# Side-chain replacements in a minibinder against a YlxR domain-containing protein

The target is a YlxR domain-containing protein from unclassified Chloroflexota.

Target sequence: MKHIPQRTCIACREVKPKRQLIRVVYSSATRIAEVDRSGRKPGRGAYLCSASSCWGKRLSKNRLEHVLRGRIGNENWADIVRSGAELTANVEERSLEVGDLE

Starting binder sequence: GSYVSKEEILDLIDDVLENFPDKKYLEEYRKAVKELKEYVRKHGFEGNEDEVYSFLEAIFDEIEEYIYNKNQ

In silico complex, binder last:
Amino acid sequence: MKHIPQRTCIACREVKPKRQLIRVVYSSATRIAEVDRSGRKPGRGAYLCSASSCWGKRLSKNRLEHVLRGRIGNENWADIVRSGAELTANVEERSLEVGDLE
Amino acid sequence: GSYVSKEEILDLIDDVLENFPDKKYLEEYRKAVKELKEYVRKHGFEGNEDEVYSFLEAIFDEIEEYIYNKNQ
């Protein structure tokens, strides 16, 4: 049985298979962090669940900067939070369509 | 382009190891890390810091898969 590499969600601290987490990549060259849907963008990675709470009150700019070993600007932080809200809203819509509407 | 030094790569290896969540089999990870550091001292890696970090993450994924498959 093949083991899948695991990561810790920086918000809720749960350990999950990497493919179940959303990667945020940070470039030391540009000092910009962004959501990395491919998982292949070069740079330091931080990982978060697709749950909205992990992109909301459980996530802090300081925690993200600590894991990425770099500072990010306030506008960059706002972009990351917005991206997470969009991604988690889509996941929750899909779950509701499957579970609640049938 | 702009290459990282061998010393910087050795520091990056420690950073990647600290960020891996699973401390089960810690001694097996440390043994693999020792071998990886010996490789780096001899050969280095080509690439900038971001590229090298990503290569190291991929290597650590392979180490994790090997350790867990070996112990199943």

All structures are computed, so every effect on binding is a prediction rather than a measurement.

Round 1. Glu49Phe + Glu57Arg alters helix 3 of the starting binder, the first reference. Glu49 hydrogen-bonds to target Ser28 and forms a salt bridge with target Arg44, while Glu57 pairs with target Arg23. The variant is predicted to bind far worse and is dropped. It cannot be placed reliably on the target, plausibly because it removes acids facing arginines and adds a repelling positive charge.

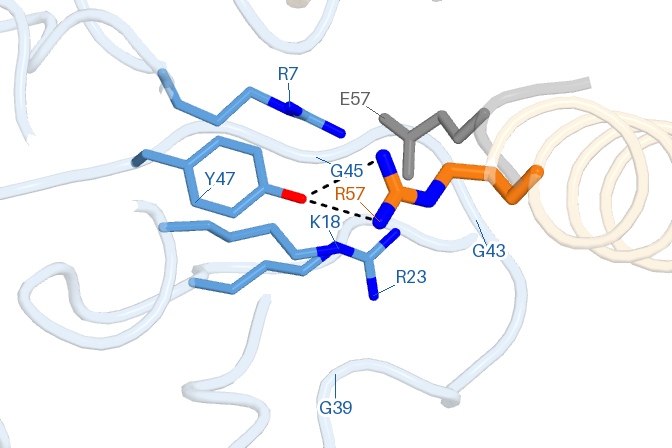
Binder Glu57Arg, with the old side chain gray, the new one orange, and target residues including Arg7, Lys18 and Arg23 blue. Dashes in these pictures mark polar contacts in a single prediction; the discussion ignores those that don't recur across predictions.

Round 2. The replacements are Asp15Lys + Asp50Phe. In helix 1, Asp15 pairs with target Arg44 and Arg69; in helix 3, Asp50 hydrogen-bonds to target Ser27, Ser28 and Gly43 and rests against target Pro42. Predicted affinity is far lower, and the reference stays. No dependable binding mode emerges. Lysine probably repels the arginines, and phenylalanine cannot supply aspartate's side-chain hydrogen bonds.

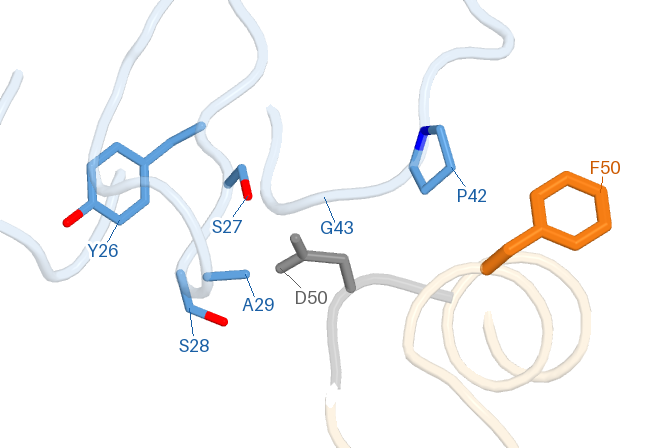
Binder Asp50Phe, overlaid on the reference pose, with target Ser27, Ser28, Pro42 and Gly43.

Round 3. Leu12Met + Asp15Asn + Glu51Leu changes the same arginine-paired Asp15, along with Leu12 and Glu51, which graze target Arg44 and Pro42, respectively. The modelled interaction gets weaker, and none is kept. Met12 has no lasting contact, Leu51 lies against target Pro42, and binder Glu57 gains a hydrogen bond to target Tyr47. Neutral Asn15 still touches target Arg69 but forms no salt bridges, a likely source of the decline.

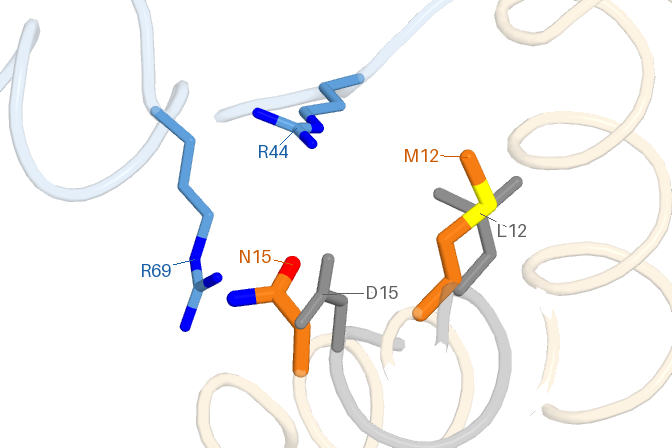
Binder Asp15Asn + Leu12Met with target Arg44 and Arg69.

Round 4. Leu12Met + Tyr53Trp combines the same helix 1 replacement with a larger ring in helix 3, where Tyr53 rests on target Gly43 and Arg44. This design is predicted to bind better and becomes the reference. Trp53 keeps those partners, perhaps covering them more fully, while Met12 makes no steady contact. Binder Glu57 gains salt bridges to target Arg7 and Lys18 and a hydrogen bond to target Tyr47, although binder Glu18 loses its pairing with target Arg69.

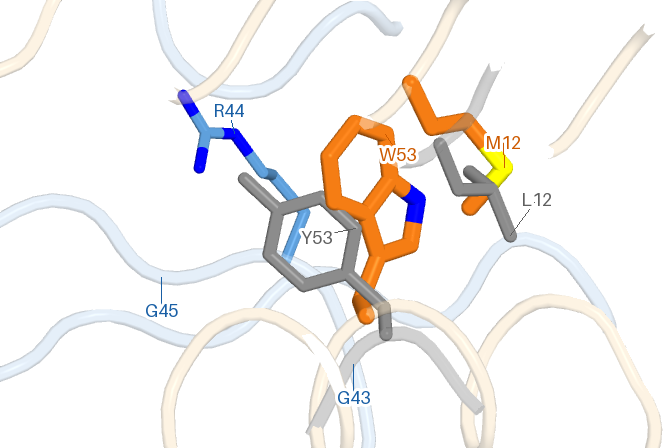
Binder Tyr53Trp + Leu12Met with target Gly43, Arg44 and Gly45.

Round 5. In Phe20Ser + Ser54Ile, the outgoing loop residue Phe20 brushes target Arg7, and Ser54 of helix 3 hydrogen-bonds to the backbone of target Gly43. Predicted affinity is higher, and both replacements are carried forward. Ser20 has no stable partner, but Ile54 settles against target Arg40 and Pro42, suggesting that nonpolar packing outweighs the lost hydrogen bond. Binder Glu57 also trades its bridge to target Lys18 for a hydrogen bond to the backbone of target Gly45.

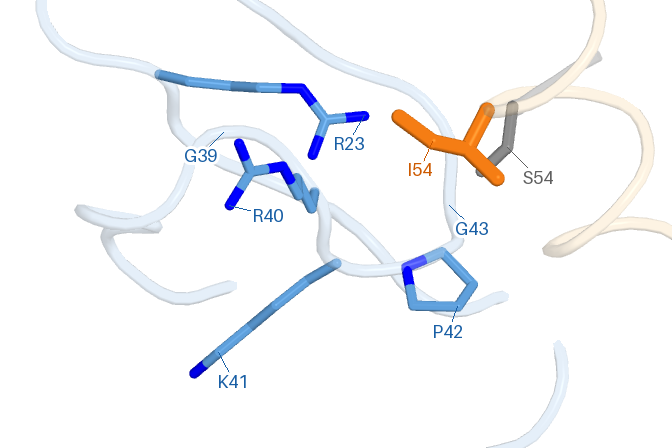
Binder Ser54Ile with target Arg40, Lys41, Pro42 and Gly43.

Round 6. Glu57Gln + Asp61Leu neutralizes acids a turn apart on helix 3. Glu57 pairs with target Arg7 and Arg23 and hydrogen-bonds to target Gly45 and Tyr47; Asp61 pairs with target Arg7 and Lys18 and touches target Pro5. The modelled interaction gets much weaker, so the reference is retained. The variant has no trustworthy placement, probably because this basic patch needs negatively charged partners.

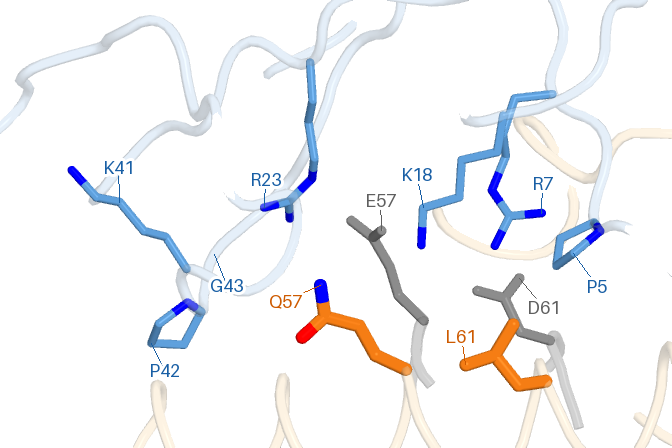
Binder Glu57Gln + Asp61Leu with target Pro5, Arg7, Lys18 and Arg23.

Round 7. Glu51Phe + Glu64Pro also falls in helix 3. Glu51 only skims target Pro42, whereas Glu64 lies against target His3 and Pro5 and hydrogen-bonds to that histidine and the backbone of target Gln6. Predicted to bind far worse, the variant is discarded. Phe51 meets target Pro42 and Pro64 meets target His3, but the hydrogen bonds vanish, and binder Glu65 and Tyr68 lose target Pro5 and His3, respectively. Proline lacks a backbone amide hydrogen and may distort this end of the helix.

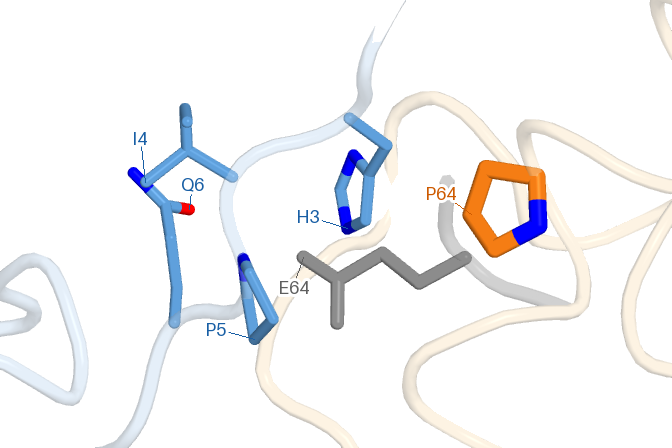
Binder Glu64Pro with target His3, Ile4, Pro5 and Gln6.

Round 8. The replacements are Pro21Ile + Glu49Gln + Asp61Met. Loop residue Pro21 sits against target Gln6, Arg7 and Val15, Glu49 hydrogen-bonds to target Ser28, and Asp61 bridges target Arg7 and Lys18. Predicted affinity is much lower, and the reference stands. Gln49 keeps its hydrogen bond, but Ile21 disengages and Met61 touches only target Pro5. Lost charge and loop packing may both matter, despite new salt bridges from binder Glu57 to target Lys18 and binder Glu64 to target Arg7.

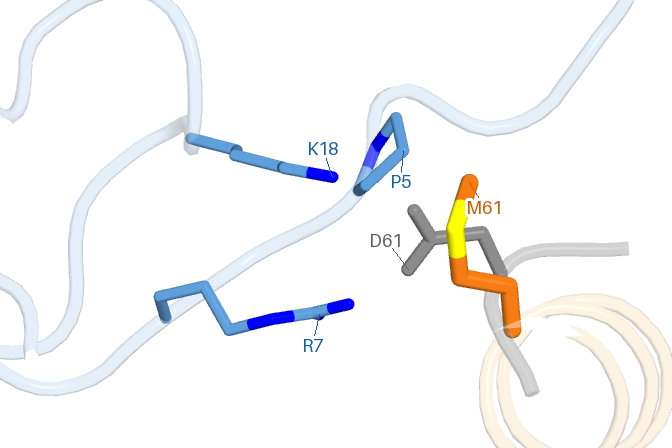
Binder Asp61Met with target Pro5, Arg7 and Lys18.

Round 9. Asn19Gln + Tyr29Gln + Glu64Gln puts a glutamine in each helix. Asn19 lightly touches target Arg44, Tyr29 has no regular partner, and Glu64 engages target His3, Pro5 and Gln6. The modelled interaction gets stronger, making this the reference. Gln19 hydrogen-bonds through its backbone to target Thr8 and leans on target Tyr47, Gln64 retains the hydrogen bonds to target His3 and Gln6, and Gln29 stays unengaged. Binder Ser20 and Lys23 take over packing against target Arg7 and Val15 from binder Pro21. A better-seated loop could explain the gain, although no replacement is isolated.

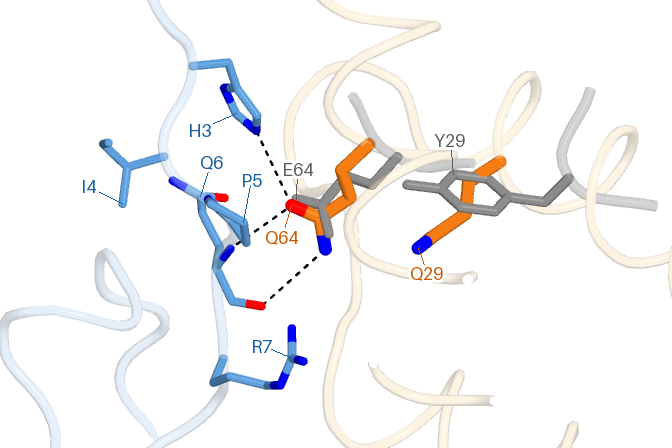
Binder Glu64Gln + Tyr29Gln with target His3, Pro5, Gln6 and Arg7.

Round 10. Ser20Val + Ile54Ser replaces the serine now hydrogen-bonded to target Arg7 and the isoleucine lying on target Arg40 and Pro42. The design is predicted to bind worse and is set aside. Val20 contacts target Gln6 and Arg7 without that hydrogen bond, and Ser54 again bonds to the backbone of target Gly43. Binder Gln19, Lys23 and Glu49 lose contacts, while binder Glu57 gains some. The result fits a preference for nonpolar packing at position 54, but position 20 changes too, as in round 5.

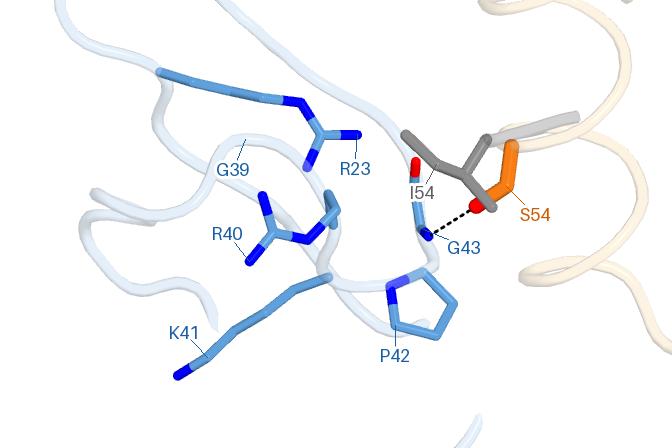
Binder Ile54Ser with target Arg40, Pro42 and Gly43.

Round 11. Tyr66Glu + Ile67Val changes residues late in helix 3 that make no consistent target contact. Predicted affinity is about the same, and the reference is kept. Neither new side chain engages the target, which probably explains the tolerance. Binder Glu57 adds a backbone hydrogen bond to target Arg7, while binder Gln64 loses its bond to target His3.

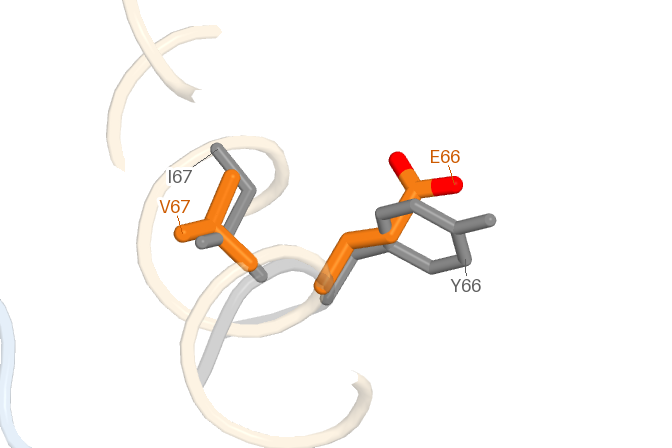
Binder Tyr66Glu + Ile67Val, with no target residue near enough to draw.

Round 12. Tyr3Glu + Val16Leu affects the binder's opening loop and helix 1, at positions lacking steady target partners. The modelled interaction is essentially unchanged, and neither replacement is adopted. Glu3 and Leu16 likewise stay off the interface. Binder Gln19 loses target Tyr47 and binder Gln64 its hydrogen bond to target His3, suggesting that these contacts contribute little.

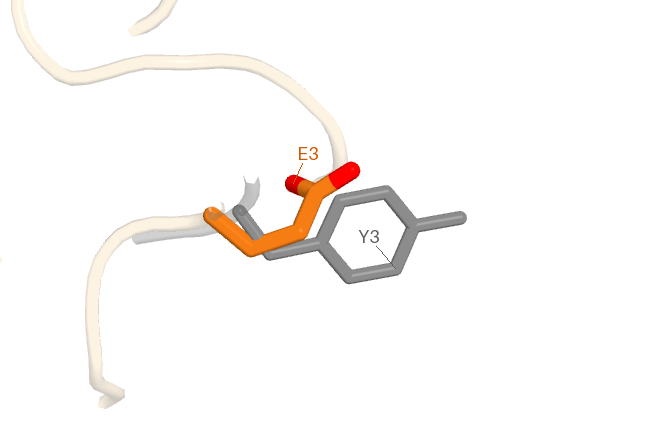
Binder Tyr3Glu, with no target residue within drawing range.

Round 13. Val16Leu + Glu28Asp + Phe60Val changes a position in each helix, none in sustained contact with the target. The variant is predicted to bind about as well as the reference, which remains in place. Only Val60 reaches the target, brushing its Arg7, and the same Gln19 and Gln64 contacts lapse as in round 12. The replaced side chains appear peripheral to recognition.

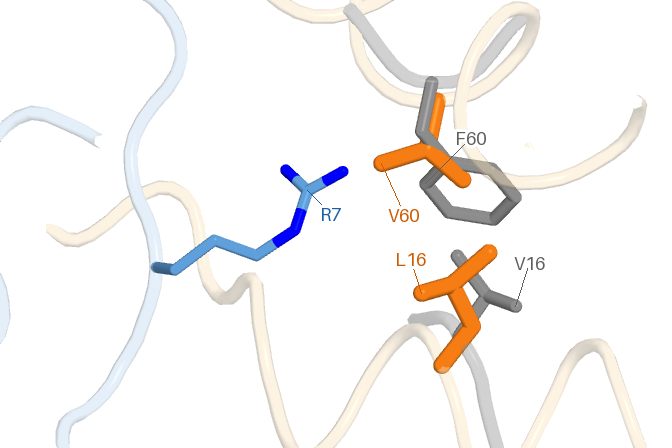
Binder Phe60Val + Val16Leu with target Arg7.

Round 14. Glu51Asp + Glu57Asp shortens both acids. Glu51 grazes target Pro42, and Glu57 pairs with target Arg7 and Arg23 while hydrogen-bonding to and resting on target Tyr47. Predicted affinity holds roughly level, and the reference is unchanged. Asp51 remains marginal. Asp57 keeps bonds to target Arg7 and Tyr47 and pairs with target Lys18 instead of Arg23. Despite contact shifts elsewhere, preserved charge seems to matter more here than side-chain length.

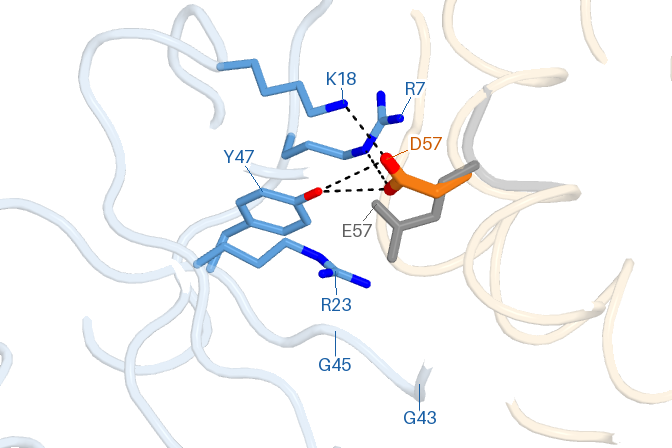
Binder Glu57Asp with target Arg7, Lys18, Arg23 and Tyr47.

Round 15. Trp53Met + Asp61Gln replaces the ring lying on target Gly43 and Arg44 and the acid paired with target Arg7 and Lys18. The variant is predicted to bind much worse and is not retained. Its position on the target is too uncertain to assign contacts. Flexible methionine may substitute poorly for a flat ring, and glutamine cannot form salt bridges; either could be responsible.

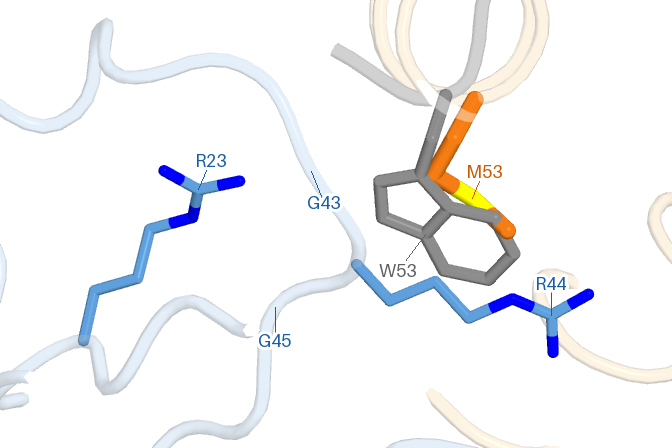
Binder Trp53Met with target Arg23, Gly43, Arg44 and Gly45.

Round 16. Asp15Ile + Glu57Met puts nonpolar side chains where Asp15 pairs with target Arg44 and Arg69, and Glu57 with target Arg7 and Arg23. The modelled interaction gets far weaker, and the variant is dropped. No reliable bound arrangement appears, probably because both basic patches lose a complementary charge at once.

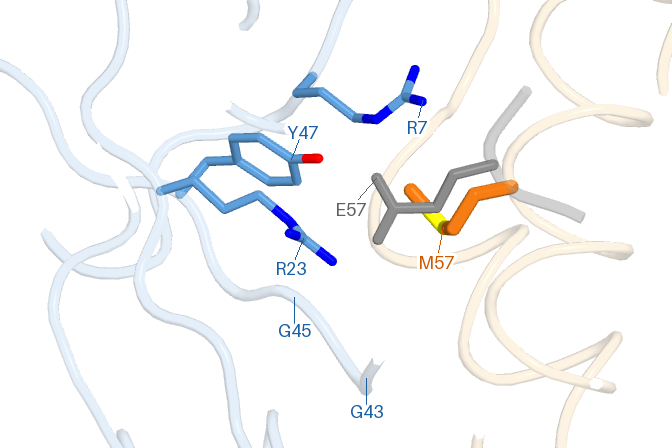
Binder Glu57Met with target Arg7, Arg23 and Tyr47.

The best design overall comes from round 9 and is predicted to bind far better than the start, with a confidently modelled interface. It carries Leu12Met + Asn19Gln + Phe20Ser + Tyr29Gln + Tyr53Trp + Ser54Ile + Glu64Gln.

Final binder sequence: GSYVSKEEILDMIDDVLEQSPDKKYLEEQRKAVKELKEYVRKHGFEGNEDEVWIFLEAIFDEIQEYIYNKNQ

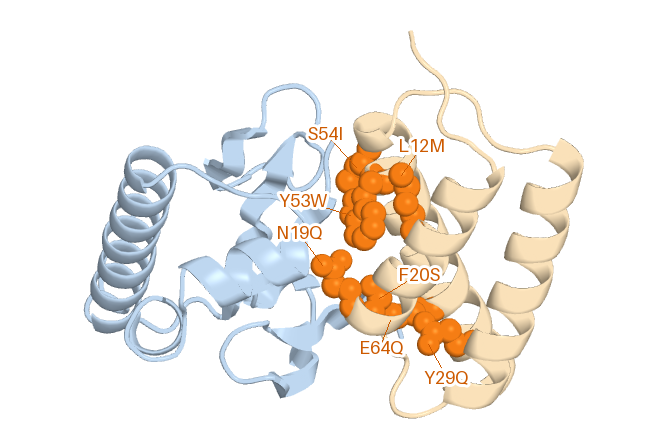
The final complex, with the target pale blue, the binder pale orange, and side chains that differ from the start as orange spheres.

The predictions favor a binder that presents acids to the target's basic residues: Asp15 to target Arg44 and Arg69, glutamate or aspartate at position 57 to the patch around target Arg7, and Asp61 to target Arg7 and Lys18. Binder Glu49 and Asp50 add hydrogen bonds around target Ser27 and Ser28. Against the target's stretch from Arg40 to Arg44, the favored designs place a large aromatic residue at position 53 and a nonpolar one at 54. At the edges, binder Gln19, Ser20 and Lys23 meet target Thr8, Arg7 and Val15, respectively, while a hydrogen-bonding residue at position 64 and binder Tyr68 engage target His3.

Because replacements always come in combination, these individual preferences are inferences. The predictions tolerate the tested changes away from the interface, but argue against proline within helix 3 and, most consistently, against removing or reversing the negative charge at binder positions 15, 57 and 61.